The target was a transposase IS200-like domain-containing protein.

Target sequence: MARYRKESHTVSDIKYHFVWITKYRYEVLKGSVAFRLRELLRQGCEANGIEILKGGIQKDHVHMLLSCPTNIAPSEIMQRLKGRTSKLLQEEFPELRKKYWGQHIWGRGYFCGTVGEVDQKMIEEYIANQGKEEGNDNFKIGEE

Starting minibinder: QNTEKQLEKIALRLKANPDLFKVFLEEFAKMLAKVDPEAAETIEKILKAVKDNPNLTVEQYVEGLKTVIEIGKKHGMNQNFKFDDDDDDQ

Modelled complex:
Amino acid sequence: MARYRKESHTVSDIKYHFVWITKYRYEVLKGSVAFRLRELLRQGCEANGIEILKGGIQKDHVHMLLSCPTNIAPSEIMQRLKGRTSKLLQEEFPELRKKYWGQHIWGRGYFCGTVGEVDQKMIEEYIANQGKEEGNDNFKIGEE
Amino acid sequence: QNTEKQLEKIALRLKANPDLFKVFLEEFAKMLAKVDPEAAETIEKILKAVKDNPNLTVEQYVEGLKTVIEIGKKHGMNQNFKFDDDDDDQ
């Protein structure tokens, strides 16, 4: 007699707020580098089933609000995004590669906070409005 | 869970790499500015302390962390600080 096991099918998205910095806080995330970084982050998230709710690229750091499958650990998400973007940006921008001597462009470590659905809007609104203060990159996924 | 031991481990890592904590505090204060200006001022004071005092103790970092976590909880965020120690080398 075959007995099937019924598992909870509820795919719970976990919303994370991630922040990570450029190594040495060099202000390299601007112009075409920032535009390309945005594309690479979008591609990396899509490839992993991750939805970008909001994203912001500042000149020396990135902050993102992501809705992620529950079966991918935050450390793996960061490994994939930081590793891929560091490699590809340096291949495409020789001045960036020179500044970091081919080493990782990102500093070690990241902030990761889980976000409840009730207060997600506060983070989304902040990220959406980040360009108002200093003319930083206006990368805003949810408003494209 | 945020036991005192876990907070001390995180604080040691933030003390070793204060740039990450500074950037986080900057972003958190800005995020709070419209919705909770008092909390934003508190975060800015922590940021100023970290910026102005390169020799803050681990205990002072723990105190700052507890404040960040409490403010986050007030706003529905379960704050977890993680470092690339859980990263593979990439």

All structures and effects described here were computed rather than measured, so they are plausible but untested predictions.

The first variant changed the binder's glutamate 27 to isoleucine and lysine 82 to glycine, and predicted binding was stronger. In helix 2, Glu27 had hydrogen-bonded to the target's His61, His63 and Tyr126. Ile27 gave up those bonds and lay against Val19 and Tyr126, perhaps because a partly buried site suited a hydrocarbon better than a carboxylate. In the binder's strand, Gly82 lost side-chain packing on target Tyr110 but kept the backbone hydrogen bond. Either edit could have been responsible, and both were carried forward.

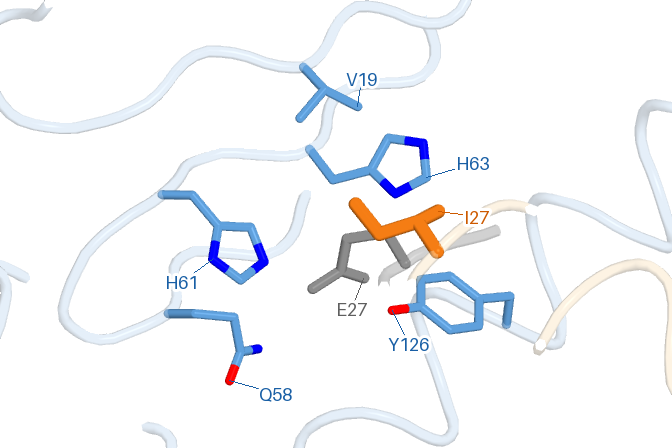
Glutamate 27 to isoleucine, with the old side chain gray, the new one orange, and target residues including Val19, His61, His63 and Tyr126 blue. These views use one predicted model apiece and draw its polar contacts as dashes; the text counts only contacts that most of the models share.

Predicted binding was reduced by changing methionine 31 to lysine, valine 35 to threonine, aspartate 84 to serine and aspartate 87 to asparagine. In helix 2, Met31 had covered the target's Met122, Ile123 and Tyr126. Lys31 kept only Ile123 and added a salt bridge to Asp119, while Thr35 leaned on Met122. In the binder's tail, Ser84 lost the salt bridge to target Lys82, which binder Asp86 took over, and Asn87 reached target His104. Lost hydrophobic cover was a plausible cause, and the edits were discarded.

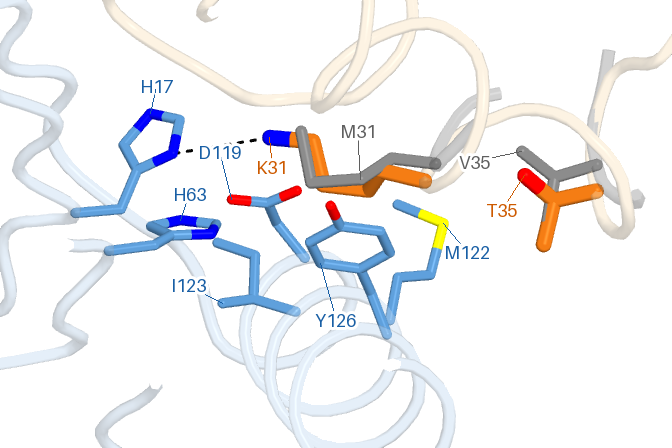
Methionine 31 to lysine and valine 35 to threonine, near target Asp119, Met122, Ile123 and Tyr126.

Alanine 40 to serine left predicted binding essentially unchanged. Neither side chain at this helix 3 position made lasting contact with the target, and the edit was not kept.

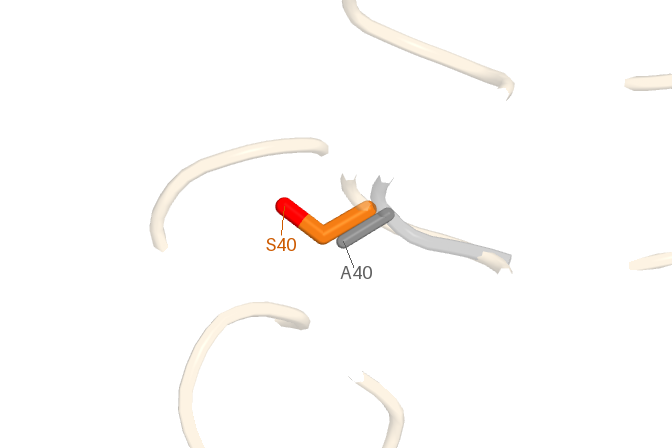
Alanine 40 to serine, with no target residue near enough to show.

Leucine 20 to asparagine with isoleucine 27 to alanine was predicted to be severely damaging. From helix 2, Leu20 had rested on the target's Ile21, Gly109 and Tyr110. Asn20 still met Ile21 and hydrogen-bonded to the Gly109 backbone, but lost Tyr110, while Ala27 touched target Tyr126 without reaching Val19. Both edits removed hydrophobic bulk, which the new hydrogen bond probably could not repay. Neither was retained.

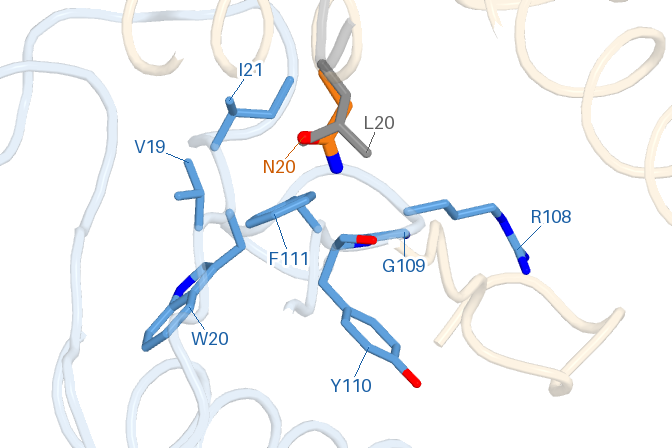
Leucine 20 to asparagine, among target residues including Ile21, Gly109 and Tyr110.

Changing arginine 13 to asparagine improved predicted binding. Arg13, in helix 1, had no stable partner on the target, whereas Asn13 hydrogen-bonded to target Arg108. A neutral amide can accept a bond from a guanidinium group, and removing a positive charge may also have eased repulsion. Binder Phe83 settled against Arg108 too, although binder Met77 left target Met122 and binder Asp84 lost its bond to the target's Gly109 backbone. This became the best design so far.

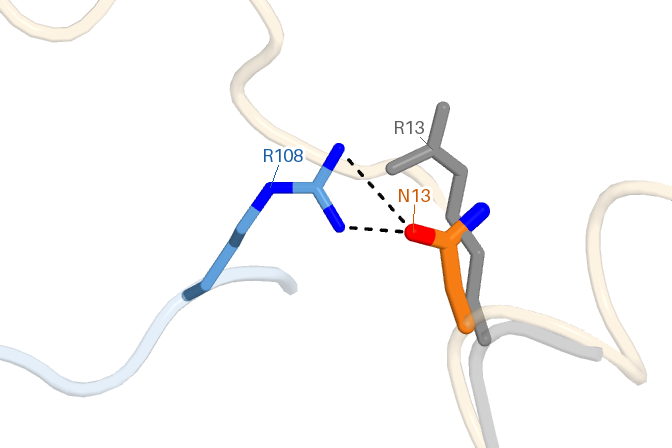
Arginine 13 to asparagine, beside target Arg108.

With aspartate 19 to threonine and phenylalanine 24 to leucine, both in helix 2, predicted binding was much weaker. Thr19 stayed against target Arg25 and added Ile21, and Leu24 met target Phe111 as Phe24 had. Losing a negative charge near Arg25 may have mattered, but the contacts did not explain so large a drop. The variant was set aside.

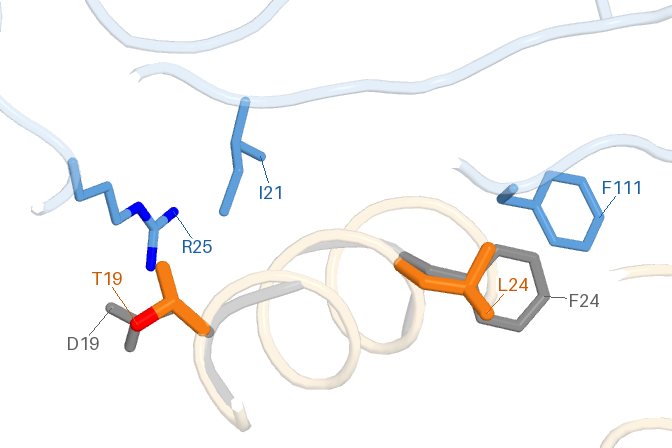
Aspartate 19 to threonine and phenylalanine 24 to leucine, with target Ile21, Arg25 and Phe111.

A variant combining phenylalanine 24 to valine, phenylalanine 28 to tyrosine, asparagine 78 to lysine and glutamine 79 to leucine was predicted to be advantageous. In helix 2, Val24 kept target Phe111 and added Val19. Phe28 had made no persistent contact, but Tyr28 hydrogen-bonded to target His17 and lay against both His17 and Phe111. In the strand, Lys78 preserved the backbone pairing with target Thr114, and Leu79 replaced a polar side chain on Phe111 with a nonpolar one. Binder Leu32 also took over from Val35 at target Met122. A better-fitting hydrophobic cluster around Phe111 may have produced the gain, though no single edit could be credited. All four entered the best design so far.

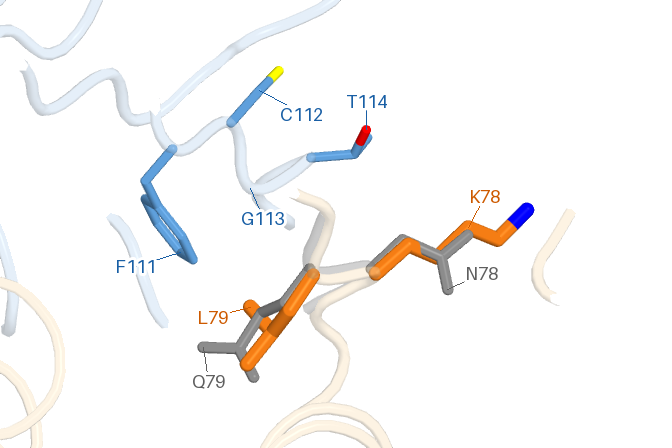
Asparagine 78 to lysine and glutamine 79 to leucine, alongside target Phe111, Cys112, Gly113 and Thr114.

On this new background, alanine 40 to serine was again predicted to be tolerated, without benefit. The binder's Asp85 and Asp86 picked up contacts with target Gln79 and Arg108, respectively, but residue 40 remained off the interface, and alanine stayed.

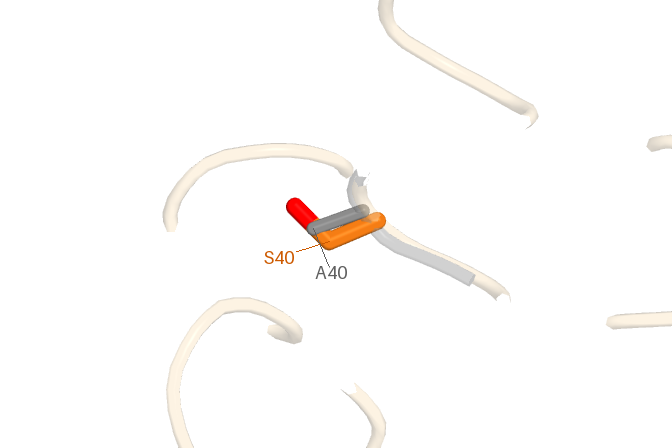
Alanine 40 to serine, with no target residue in drawing range.

Predicted binding was about the same after changing aspartate 85 to glycine. The edit removed this tail residue's packing and salt bridge with target Arg108, suggesting that the pair contributed little, as is common for charges on flexible segments. It was not adopted.

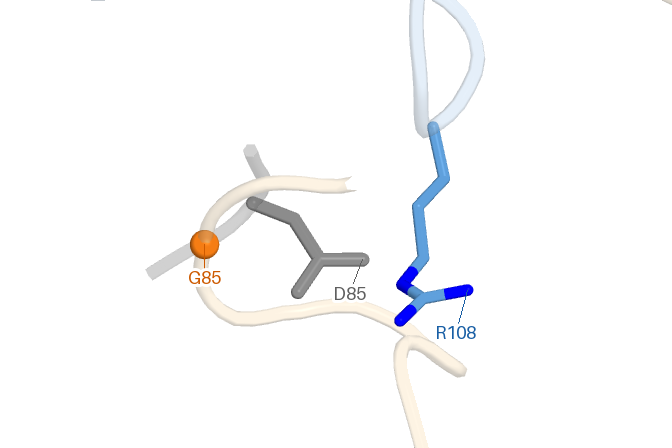
Aspartate 85 to glycine, next to target Arg108.

Changing valine 24 to glycine, isoleucine 27 to valine, methionine 31 to aspartate and phenylalanine 83 to tyrosine greatly reduced predicted binding. Gly24 only grazed the target's Val19 and Phe111, and Val27 exchanged target Tyr126 for His63. Asp31 hydrogen-bonded to target His17 but abandoned Met122 and Ile123, while binder Tyr28 lost its hold on His17 and Phe111. Tyr83 kept the same partners as Phe83. The likeliest cause was erosion of the hydrophobic face of helix 2, possibly worsened by glycine loosening the helix. None of the edits was kept.

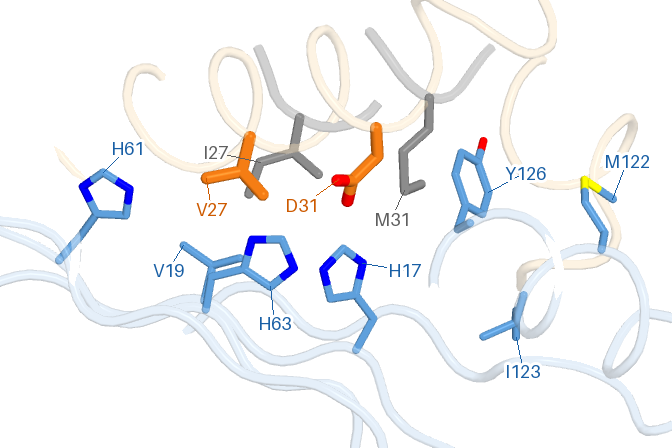
Methionine 31 to aspartate and isoleucine 27 to valine, facing target residues including His17, Val19, His63 and Tyr126.

Asparagine 13 to tryptophan gave weaker predicted binding. The indole lay on the target's Arg108 and Gly109, but the hydrogen bond to Arg108 was gone. Binder Phe83 lost contact with both residues, and binder Leu20 lost Gly109. The large ring seemed to displace useful neighbours, and Asn13 was retained.

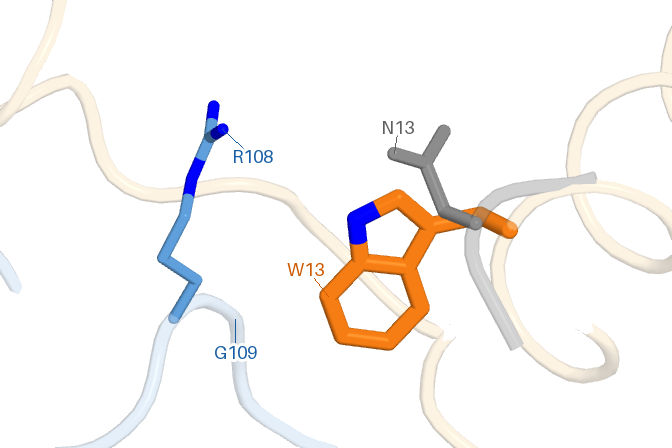
Asparagine 13 to tryptophan, with target Arg108 and Gly109.

Together, aspartate 19 to glutamate, leucine 20 to tyrosine, glycine 76 to alanine and asparagine 80 to phenylalanine were predicted to be highly damaging. Glu19 gained a salt bridge to target Arg25, and Tyr20 added target Phe111 to the leucine's partners. Ala76, in the loop before the strand, only brushed the target, as glycine had. Phe80 kept the backbone bond to target Cys112 and laid its ring against Tyr110 and Cys112. Apart from binder Phe83 leaving target Arg108, the contacts offered little explanation. Crowding at position 20 or strain in the loop was possible, and the variant was dropped.

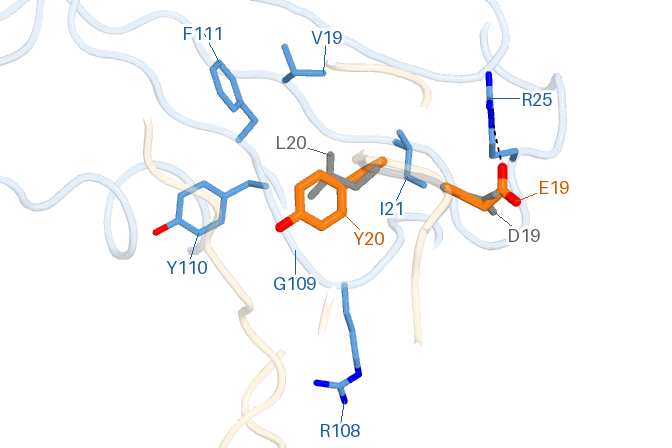
Leucine 20 to tyrosine and aspartate 19 to glutamate, near target Ile21, Arg25, Gly109, Tyr110 and Phe111.

Asparagine 2 to phenylalanine made no appreciable difference to predicted binding. This position at the binder's amino terminus engaged the target in neither form, and the edit was left out.

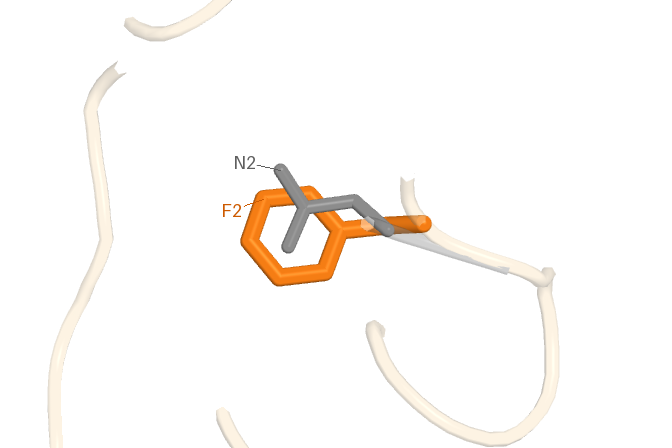
Asparagine 2 to phenylalanine, with no target residue nearby.

Alanine 49 to lysine with lysine 51 to glutamate was predicted to be tolerated but brought no gain. Both sites lay in helix 3, where neither the old nor the new side chains found a target partner. The pair was not carried forward.

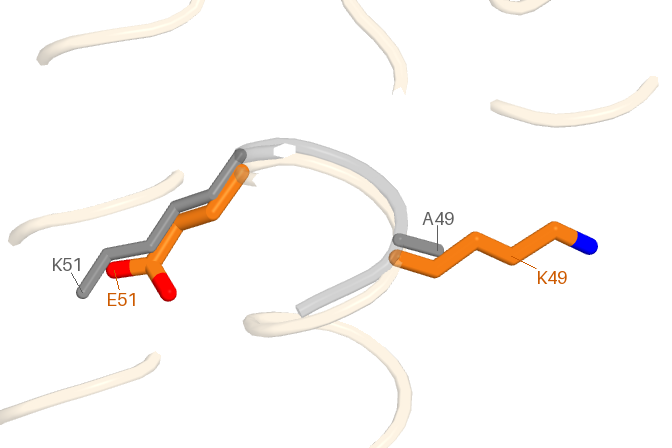
Alanine 49 to lysine and lysine 51 to glutamate, too far from the target for any of its residues to appear.

Predicted binding was likewise unchanged by glutamate 44 to alanine with alanine 49 to lysine. These edits made helix 3 more positive without bringing either position into contact with the target, and they were not kept.

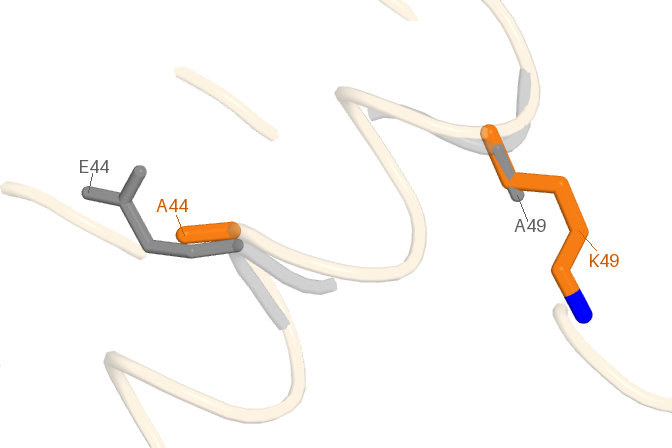
Glutamate 44 to alanine and alanine 49 to lysine, with no target residue close enough to draw.

Changing isoleucine 27 to tyrosine, lysine 78 to leucine, phenylalanine 83 to glutamate and aspartate 84 to glutamine made predicted binding far weaker. Tyr27 spread across the target's His17, His63, Ile123 and Tyr126 but left Val19, and binder Leu32 lost target Met122. Leu78 kept its backbone pairing with target Thr114 and added packing there. Glu83 gave up target Gly109 and, along with binder Asp86, formed a salt bridge to Arg108, while the bond from binder Asn13 disappeared. Gln84 traded the salt bridge to target Lys82 for a hydrogen bond and packing. The new contacts may have displaced better ones, but the edits could not be judged separately, and all were discarded.

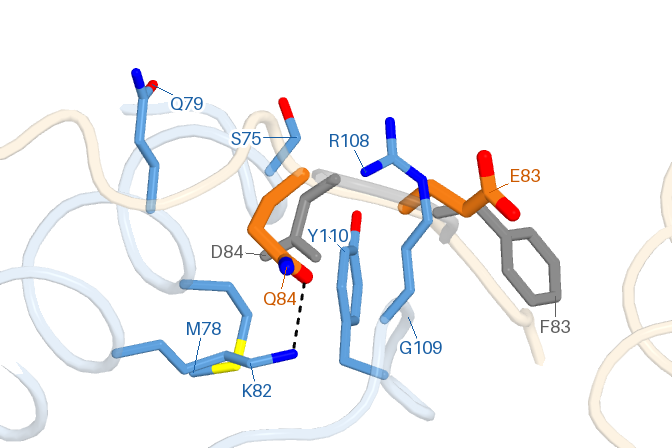
Aspartate 84 to glutamine and phenylalanine 83 to glutamate, with target residues including Met78, Gln79, Lys82 and Arg108.

Pairing asparagine 2 to phenylalanine with lysine 51 to glutamate left predicted binding much as it was. As before, neither position held a contact with the target, and the best design so far stood.

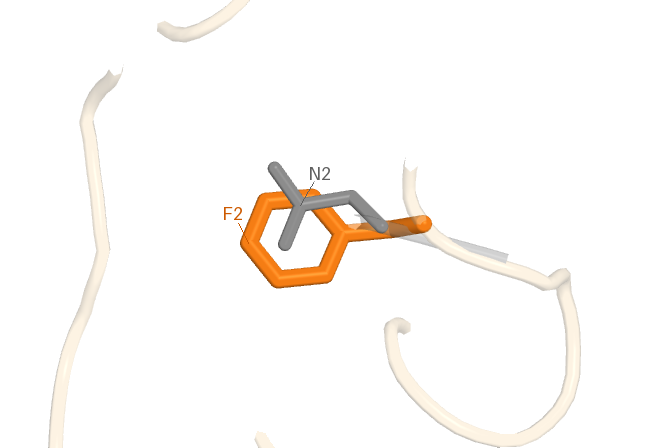
Asparagine 2 to phenylalanine, without any target residue in range.

Valine 35 to threonine with glutamate 70 to alanine was predicted to be tolerated, with no advantage, and was not adopted. Thr35 skimmed target Met122 just as valine had, and position 70 in helix 4 was off the interface. This suggested that Thr35 had not driven the loss in the earlier variant that contained it, although the background differed.

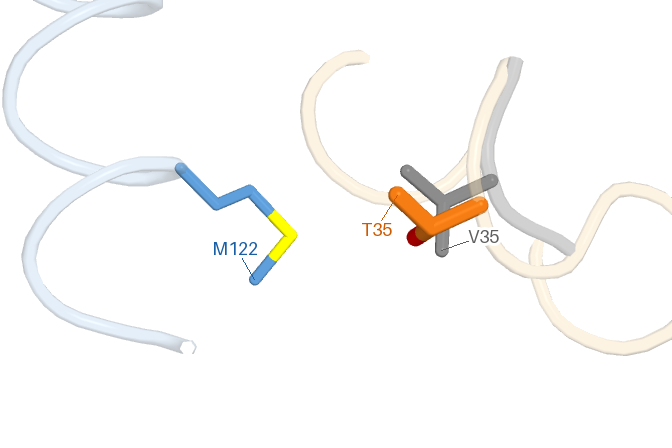
Valine 35 to threonine, beside target Met122.

The best design overall came from the seventh variant and differed from the start by Asn13, Val24, Ile27, Tyr28, Lys78, Leu79 and Gly82. Its predicted binding was far stronger than that of the starting design, and its interface was modelled with confidence.

Final sequence: QNTEKQLEKIALNLKANPDLFKVVLEIYAKMLAKVDPEAAETIEKILKAVKDNPNLTVEQYVEGLKTVIEIGKKHGMKLNFGFDDDDDDQ

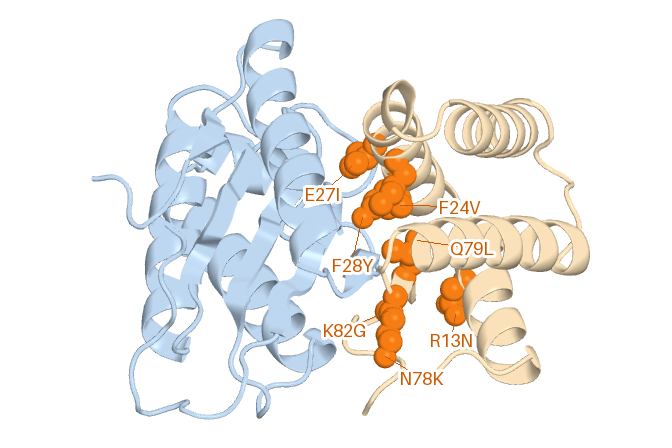
The whole final complex, with the target pale blue, the binder pale orange and the side chains that differ from the start as orange spheres.

Taken together, the predictions favored a largely hydrophobic face on binder helix 2, built from medium-sized side chains. Leu20 and Val23 covered target Ile21, Val24 and Ile27 covered target Val19, and Met31 and Leu32 met the target helix bearing Met122, Ile123 and Tyr126. Binder Tyr28 supplied both a ring for target Phe111 and a hydrogen bond for His17. Alongside, binder positions 78, 80 and 82 paired through their backbones with the target's Thr114, Cys112 and Tyr110, while the nonpolar Leu79 and Phe81 rested on Phe111. At the edge, the favored arrangement had a small hydrogen-bond acceptor at binder position 13 and an aromatic ring at 83 against target Arg108, with binder Asp19 and Asp84 retained near the target's Arg25 and Lys82.

The predictions argued against a bulky ring at position 13. Less certainly, because those edits came in groups, they also disfavored a charge at 31, glycine at 24, and smaller or aromatic replacements at 20 and 27. Edits away from the interface offered no predicted gain, and extra salt bridges did not rescue variants that disturbed the hydrophobic packing.